The target, a putative nickel-responsive regulator from Archaea: MDNVTRIGVSIEPDLLSLFDEMIEKKGYGTRSEAIRDLIRDALTDRVVQDEDANVCGTITLIYNHHKGDVKEKLTDIQHQNHNLISSSIHIHLDLERCLEVLIVSGKVRDIKRLADTLGSVRGVQNGIPVMLSGEITEHRHFEDVHDHEGIHTHHDD

The starting design, an 85-residue minibinder: MSRRLRRFFRRILKKIKKMIRRMFRRYKKNPELAEKIVIAALRAVLKHIRNRLRRYNSKEVQEFAEVLLKKALAFIKELLEEARR

Modelled complex:
Amino acid sequence: MDNVTRIGVSIEPDLLSLFDEMIEKKGYGTRSEAIRDLIRDALTDRVVQDEDANVCGTITLIYNHHKGDVKEKLTDIQHQNHNLISSSIHIHLDLERCLEVLIVSGKVRDIKRLADTLGSVRGVQNGIPVMLSGEITEHRHFEDVHDHEGIHTHHDD
Amino acid sequence: MSRRLRRFFRRILKKIKKMIRRMFRRYKKNPELAEKIVIAALRAVLKHIRNRLRRYNSKEVQEFAEVLLKKALAFIKELLEEARR
Repeated sequence: MDNVTRIGVSIEPDLLSLFDEMIEKKGYGTRSEAIRDLIRDALTDRVVQDEDANVCGTITLIYNHHKGDVKEKLTDIQHQNHNLISSSIHIHLDLERCLEVLIVSGKVRDIKRLADTLGSVRGVQNGIPVMLSGEITEHRHFEDVHDHEGIHTHHDD
Repeated sequence: MSRRLRRFFRRILKKIKKMIRRMFRRYKKNPELAEKIVIAALRAVLKHIRNRLRRYNSKEVQEFAEVLLKKALAFIKELLEEARR
């Protein structure tokens, strides 16, 4: 039942040394185990690259609320995109800087566009990390209580 | 500084609990989705708080962040159990 295929790869020695250190630090048993996890992570990123996929994630904004009309512009953009924004957390880091975390859901293309629009506002200090999950589909929150055959049973761990 | 930092994290916990309650209410028919969403938001908040406050007192910030995380996770568990009722 072991369905594995063996492959060979060429890796620079200094990169491999760093990889081996990571393997030991994270408690992997083998290089193959770590590589499989990296491949799974990359495939998850590929699902997120599907522009029509429905995902959830966060958009993080850091800005100085005393500069210009940044707060007003960010608020207007959020109101115009309220359908994508499920909730938000606004935190005053200090007297000048604000951290705002938006909880978003919708199509990948729409979330990316929203993040780009928010990040383009003058005074937004850092880039906007977008955390997207490919596990969330629009049918999961549908009013029908029906679960997919076996999916919920398959998740009983 | 400790007093200000404690008050800061207490205020953040209040905001996080309010967000958590709102998300479980919005996704009341799918509490497992609500759980995933609020955990993702909690991770984002803690990541950026730790990164932005590290230069002030990194050990104390980490201690308060750990307390915040534990309290938020306990609240999530409570609401998840209520939603499964």

The site lay mostly on the target's β-strands. Its hydrophobic middle, formed by target Ile89, Ile91, Val101 and Ile103, met Phe8, Ile12, Met19 and Met23 from the binder's first helix and Ile37, Ala41 and Val45 from its second. Target Ser86 and Ser87 offered hydrogen bonds on one side, with target Leu93, Arg97 and Leu99 on the other.

All structures, and all judgments of whether binding rose, fell or held, were computed rather than measured. Each trial was built on and compared with the best design so far, called the reference.

In trial 1, with F8R/R26Y, the binder was predicted to grip the target about as well as before. Binder Phe8 had rested on target Ile91, whereas arginine hydrogen-bonded to the backbone of target His92 and Leu93. Tyrosine at 26 kept the contact with target Ser86, but the pose shifted and binder Arg22 lost its hydrogen bond to target Ser87. Gains and losses may have cancelled, and the starting design remained the reference.

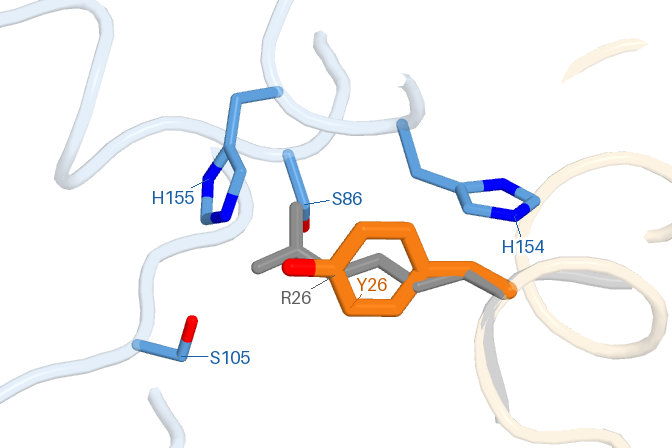
R26Y near target Ser86, Ser105, His154 and His155 (blue), with the old side chain gray, the new one orange and the old binder overlaid on the new pose. Here and below, any dashes link polar atoms that lie close in one sampled model; the text counts only contacts that most of the models share.

Where R26H/N30Y/I37Q/R55W was made, in trial 2, computed affinity was preserved, and the reference stayed. Glutamine at 37 lay against target Cys56 and Ile103 as isoleucine had, suggesting some tolerance for polarity. Binder His26 only grazed target Ser86, and binder Tyr30 and Trp55 found no steady partner. A likely repulsion between binder Arg55 and target Arg97 disappeared, but so did the contact of binder Arg52 with target Ile62.

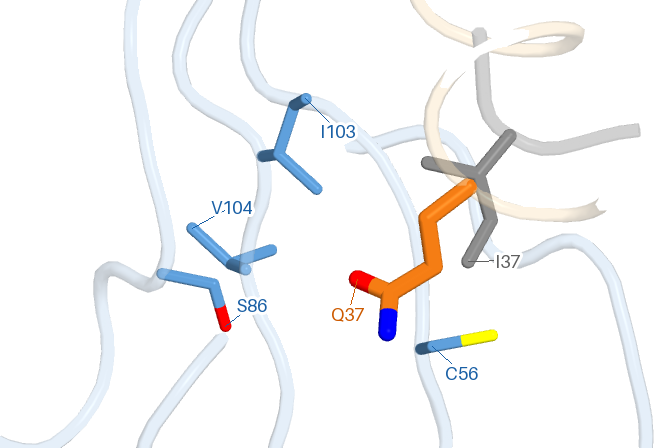
I37Q beside target Cys56, Ser86, Ile103 and Val104.

The bottom line on trial 3, R22T/H48L, was far poorer predicted binding. The short threonine lost the hydrogen bond from position 22 to target Ser87. Leucine at 48 kept histidine's contacts with target Thr60 and Leu99 and added target Ile62, so extra hydrophobic contact did not guarantee a gain. Either substitution could have been responsible, and both were dropped.

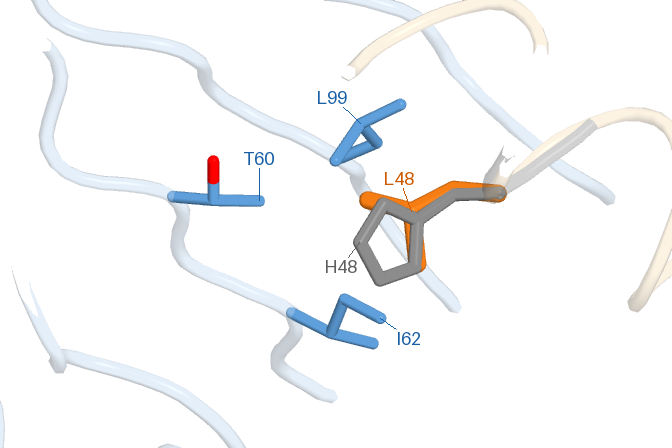
H48L with target Thr60, Ile62 and Leu99, the old binder overlaid on the new pose.

After K15I/R26D, in trial 4, the binder was expected to hold on far more loosely than the reference. It could not be placed reliably, so its new contacts were unknown. Isoleucine's side chain could not have replaced the hydrogen bond from binder Lys15 to the backbone of target His90, and aspartate shortened and reversed the charge of a residue beside target Ser86. Neither was kept.

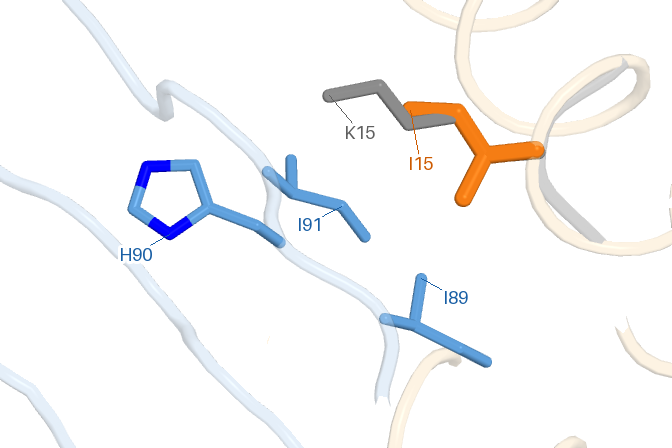
K15I overlaid on the earlier pose, with target Ile89, His90 and Ile91.

For trial 5, K15E/I37M, the computed call was improved binding. Glutamate at 15 gave up the bond to target His90 and lay against target Ile89, so that bond was evidently dispensable. Methionine at 37 still covered target Cys56 and Ile103, and in the shifted pose binder Lys36 also reached target Cys56. The flexible methionine may have fitted better than branched isoleucine, although neither substitution was tested alone. This design became the reference.

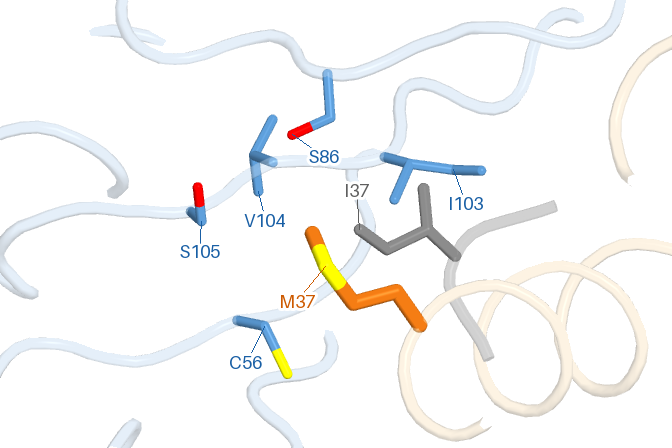
I37M among target Cys56, Ser86, Ile103, Val104 and Ser105.

With M23Y/Y27H/V45F/H48M, in trial 6, the modelled grip was far worse, and the set was discarded. No reliable pose emerged. In the reference, binder Met23 had touched target Ser86, Ser87 and Ile103, and binder Val45 had sat on target Ile91 and Val101, so aromatic rings may have crowded these places. The hydrogen bond from binder Tyr27 to target Ser86 and the contact of binder His48 with target Leu99 were also at stake.

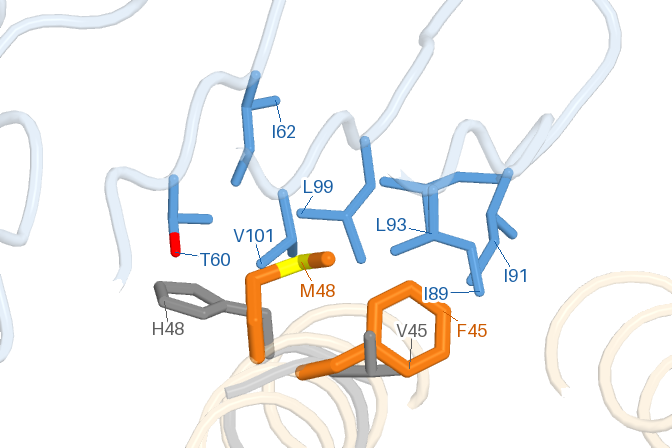
H48M/V45F overlaid on the earlier pose, with target Thr60, Ile62, Ile89, Ile91, Leu93, Leu99 and Val101.

Where M19Q/Y27E was made, in trial 7, predicted affinity fell steeply. Binder Met19 had spanned target Ile89 and Ile103, whereas glutamine touched target Ser88 and Ile89. Glutamate at 27 lost hold of target Ser86. Binder Glu15 and Ile16 also left target Ile89, and binder Arg22 lost its bond to target Ser87. A polar amide over the hydrophobic middle, combined with a lost loop contact, plausibly unseated the first helix. The reference stood.

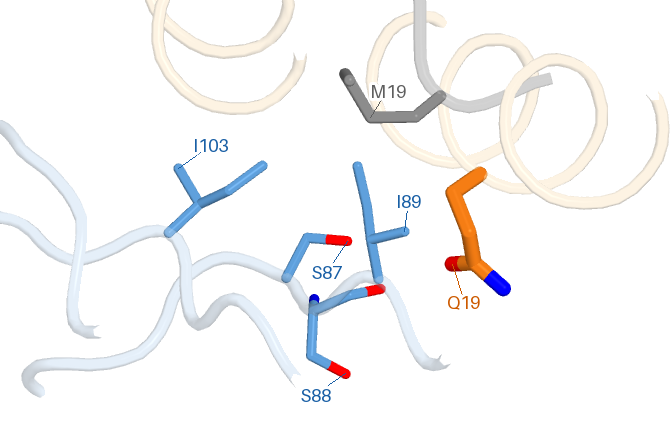
M19Q beside target Ser87, Ser88, Ile89 and Ile103.

Trial 8, F8Y/R22Q/H48N/R52N, came down to better predicted binding. Phenylalanine at 8 had only brushed target His92 and Leu93, but tyrosine leaned on that histidine and hydrogen-bonded to its backbone. Binder Gln22 kept a bond to target Ser87, and binder Asn48 stayed on target Leu99. Binder Arg52 had held a positive charge near target Arg97, whereas asparagine hydrogen-bonded to it while still touching target Leu93. Exchanging repulsion for hydrogen bonds probably helped, but the four substitutions shared the credit and together entered the new reference.

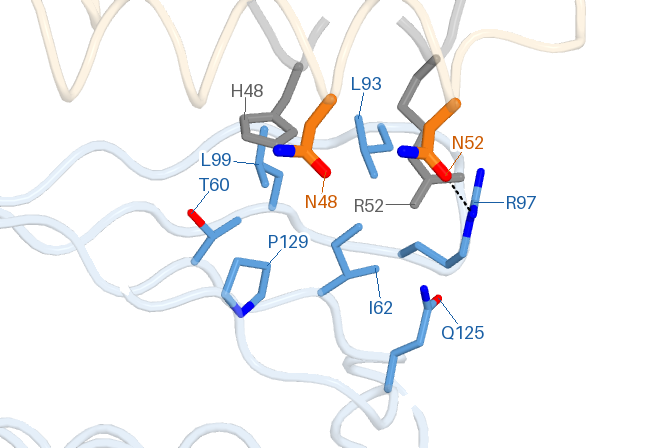
R52N/H48N with target Thr60, Ile62, Leu93, Arg97, Leu99, Gln125 and Pro129.

After Y8R/I16Y/N30H/A40L, in trial 9, the modelled binder held on more loosely than the reference and was set aside. Arginine at 8 traded tyrosine's contacts with target His92 for a bond to the backbone of target Leu93. Tyrosine at 16 stayed on target Ile89, while binder Val45 left it. Binder His30 and Leu40 gained target Phe142 and Cys56, respectively, but the added bulk may have disturbed the central fit.

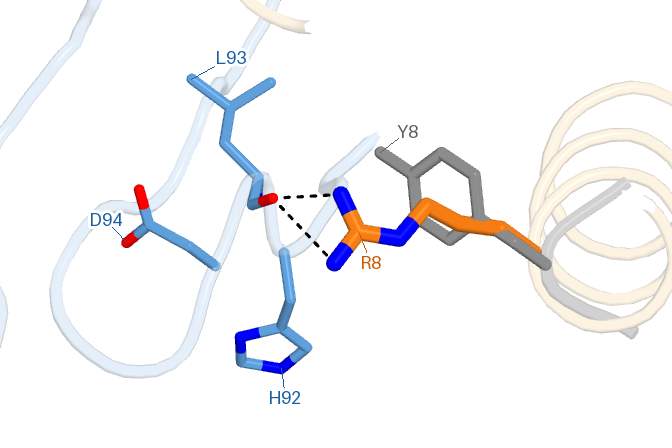
Y8R with target His92, Leu93 and Asp94, the old binder overlaid on the new pose.

For trial 10, Y8M/I12V/Q22E/L33M, the computed call was unchanged binding, so nothing was carried forward. Binder Val12 still met target Ile91, and binder Glu22 bonded to target Ser87 as glutamine had. Methionine at 8 exchanged target His92 for Leu93, and methionine at 33 reached target Ile136. These nonpolar contacts perhaps offset others lost at target Ile89 and Ser86.

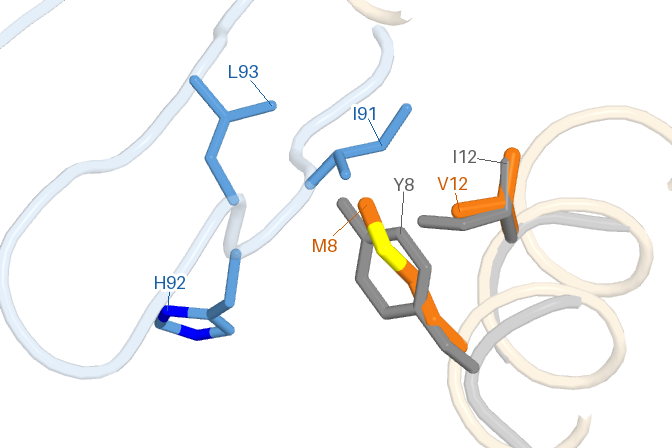
Y8M/I12V with target Ile91, His92 and Leu93, the old binder overlaid on the new pose.

With K36H/R54Y, in trial 11, the predicted grip was about the same. Histidine at 36 settled against target Ser133, which lysine had only skimmed, and tyrosine at 54 removed a positive charge near target Arg97 while making little contact itself. Relieving that repulsion brought no evident benefit in this pair, and the reference was retained.

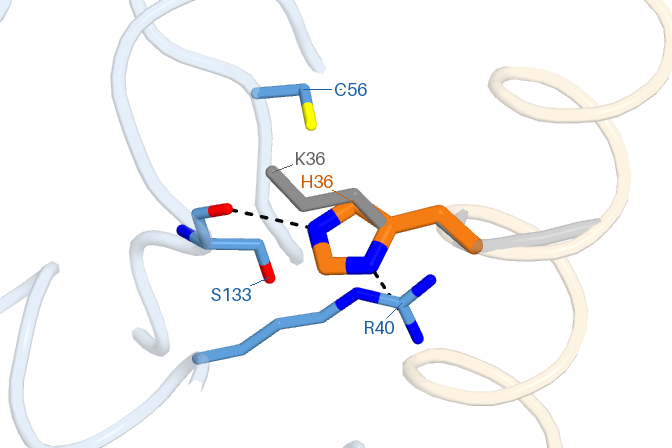
K36H with target Arg40, Cys56 and Ser133, the old binder overlaid on the new pose.

Where Y27H/L33V/E35L/V45L was made, in trial 12, computed affinity held steady, as did the reference. Histidine at 27 lost the hydrogen bond to target Ser86, and binder Val33 and Leu35 made no lasting contact. Leucine at 45 kept target Ile91 and Val101 while swapping target Ile89 for Leu99, and binder Ile49 gained target Ile91. The hydrophobic middle apparently accepted a slightly larger aliphatic residue.

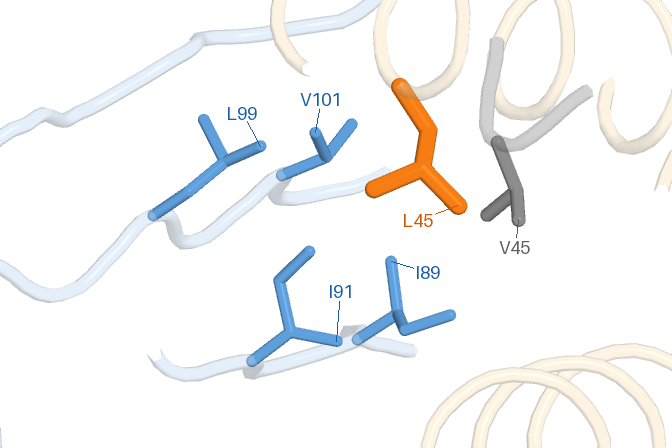
V45L among target Ile89, Ile91, Leu99 and Val101.

The bottom line on trial 13, E35K/M37F/L46F/N48L, was much poorer predicted binding. Phenylalanine at 37 added target Ser105 to methionine's contacts, and leucine at 48 added target Thr60. In the shifted pose, however, binder Ala44 left target Val101, binder Val45 left target Ile89, and binder Asn52 lost its backbone bond to target Arg97. Binder Arg43 also approached the like charge of target Arg40. Binder Lys35 and Phe46 had no steady target contact. Larger side chains may have displaced the second helix, and the set was rejected.

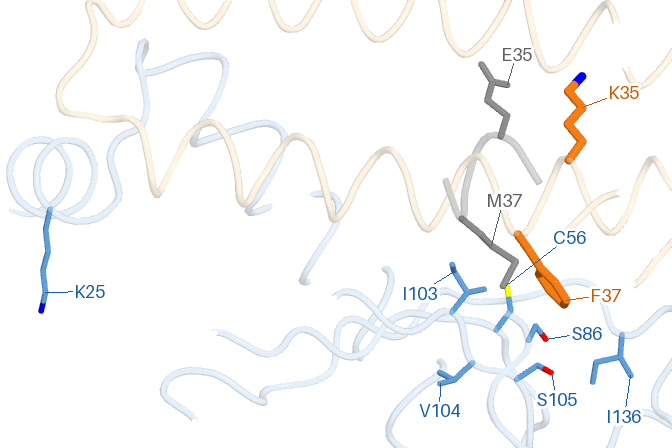
M37F/E35K with target Lys25, Cys56, Ser86, Ile103, Val104, Ser105 and Ile136.

After R11Y/Y27H, in trial 14, the binder was expected to hold on about as tightly as the reference, which stayed. Unlike arginine, tyrosine at 11 reached target Ile91 and bonded to the backbone of target His92, but binder Tyr8 no longer leaned on that histidine, nor binder Val45 on that isoleucine. Binder Asn52 traded its backbone bond to target Arg97 for a bond to target Leu93, and binder His27 again only grazed target Ser86. Contacts seemed merely redistributed.

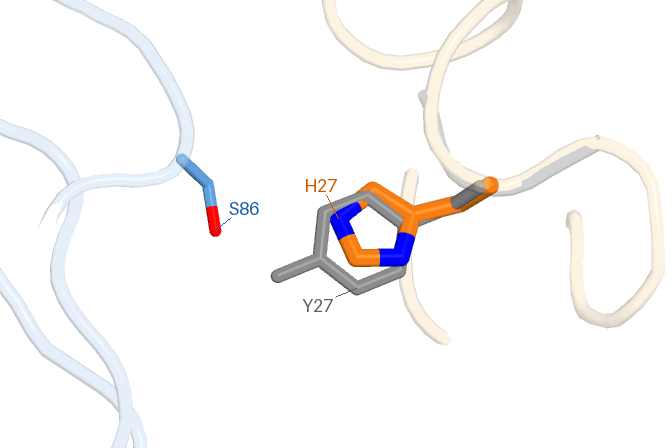
Y27H beside target Ser86, the old binder overlaid on the new pose.

For trial 15, I16Y/R25Y/V45L/L73A, the computed call was weakened binding. Tyrosine at 16 kept isoleucine's contact with target Ile89, leucine at 45 behaved as in trial 12, and binder positions 25 and 73 had no steady target contact before or after. The contacts did not explain the loss, although I16Y had also appeared in the weaker design of trial 9. None of these substitutions was kept.

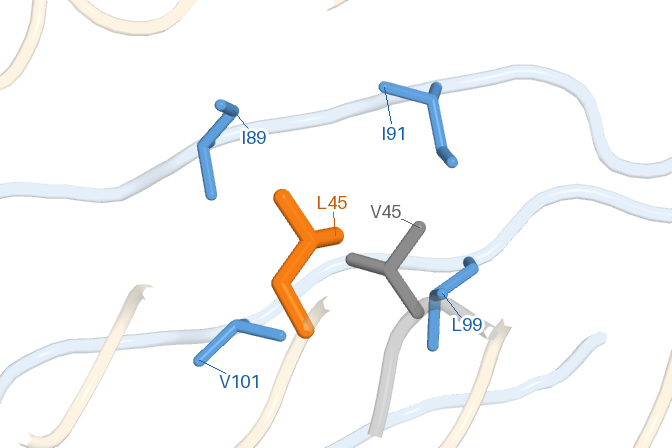
V45L with target Ile89, Ile91, Leu99 and Val101.

The best design was therefore that of trial 8, carrying F8Y/K15E/R22Q/I37M/H48N/R52N. It was predicted to bind far better than the start, with a confidently modelled interface.

Its sequence: MSRRLRRYFRRILKEIKKMIRQMFRRYKKNPELAEKMVIAALRAVLKNIRNNLRRYNSKEVQEFAEVLLKKALAFIKELLEEARR

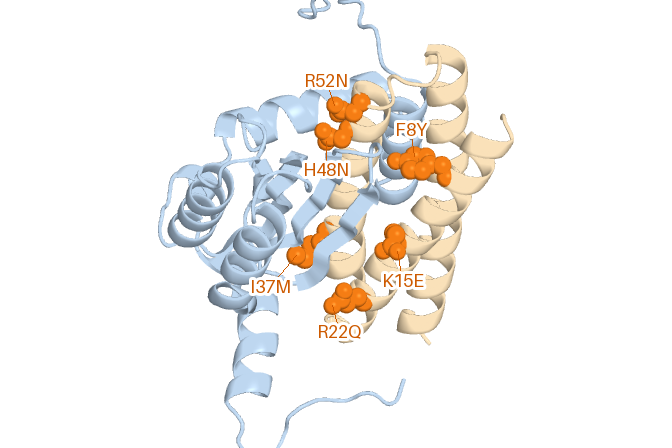
The final complex, with the target pale blue, the binder pale orange and side chains that differ from the start as orange spheres.

Overall, the predictions favored moderately sized nonpolar side chains over the target's strands. Binder Ile12, Ile16 and Val45 covered target Ile89 and Ile91, binder Met19, Met23, Met37 and Ala41 gathered around target Ile103, and binder Ala44 met target Val101. At the rim they favored hydrogen-bonding partners: binder Tyr8 for the backbone of target His92, binder Gln22 for target Ser87, binder Tyr27 for target Ser86, and neutral binder Asn52 for target Arg97. Binder Glu15 and Asn48 added contacts with target Ile89 and Leu99, respectively. Methionine at binder position 8, valine at 12, glutamate at 22, histidine at 27 and leucine at 45 appeared tolerable.

The predictions disfavored binders with aromatic rings at 16, 23, 37 or 45, leucine or methionine at 48, glutamine at 19, threonine at 22, or acidic residues at 26 or 27. Because every substitution came with others, these cautions applied to the combinations tried and only tentatively to any single residue.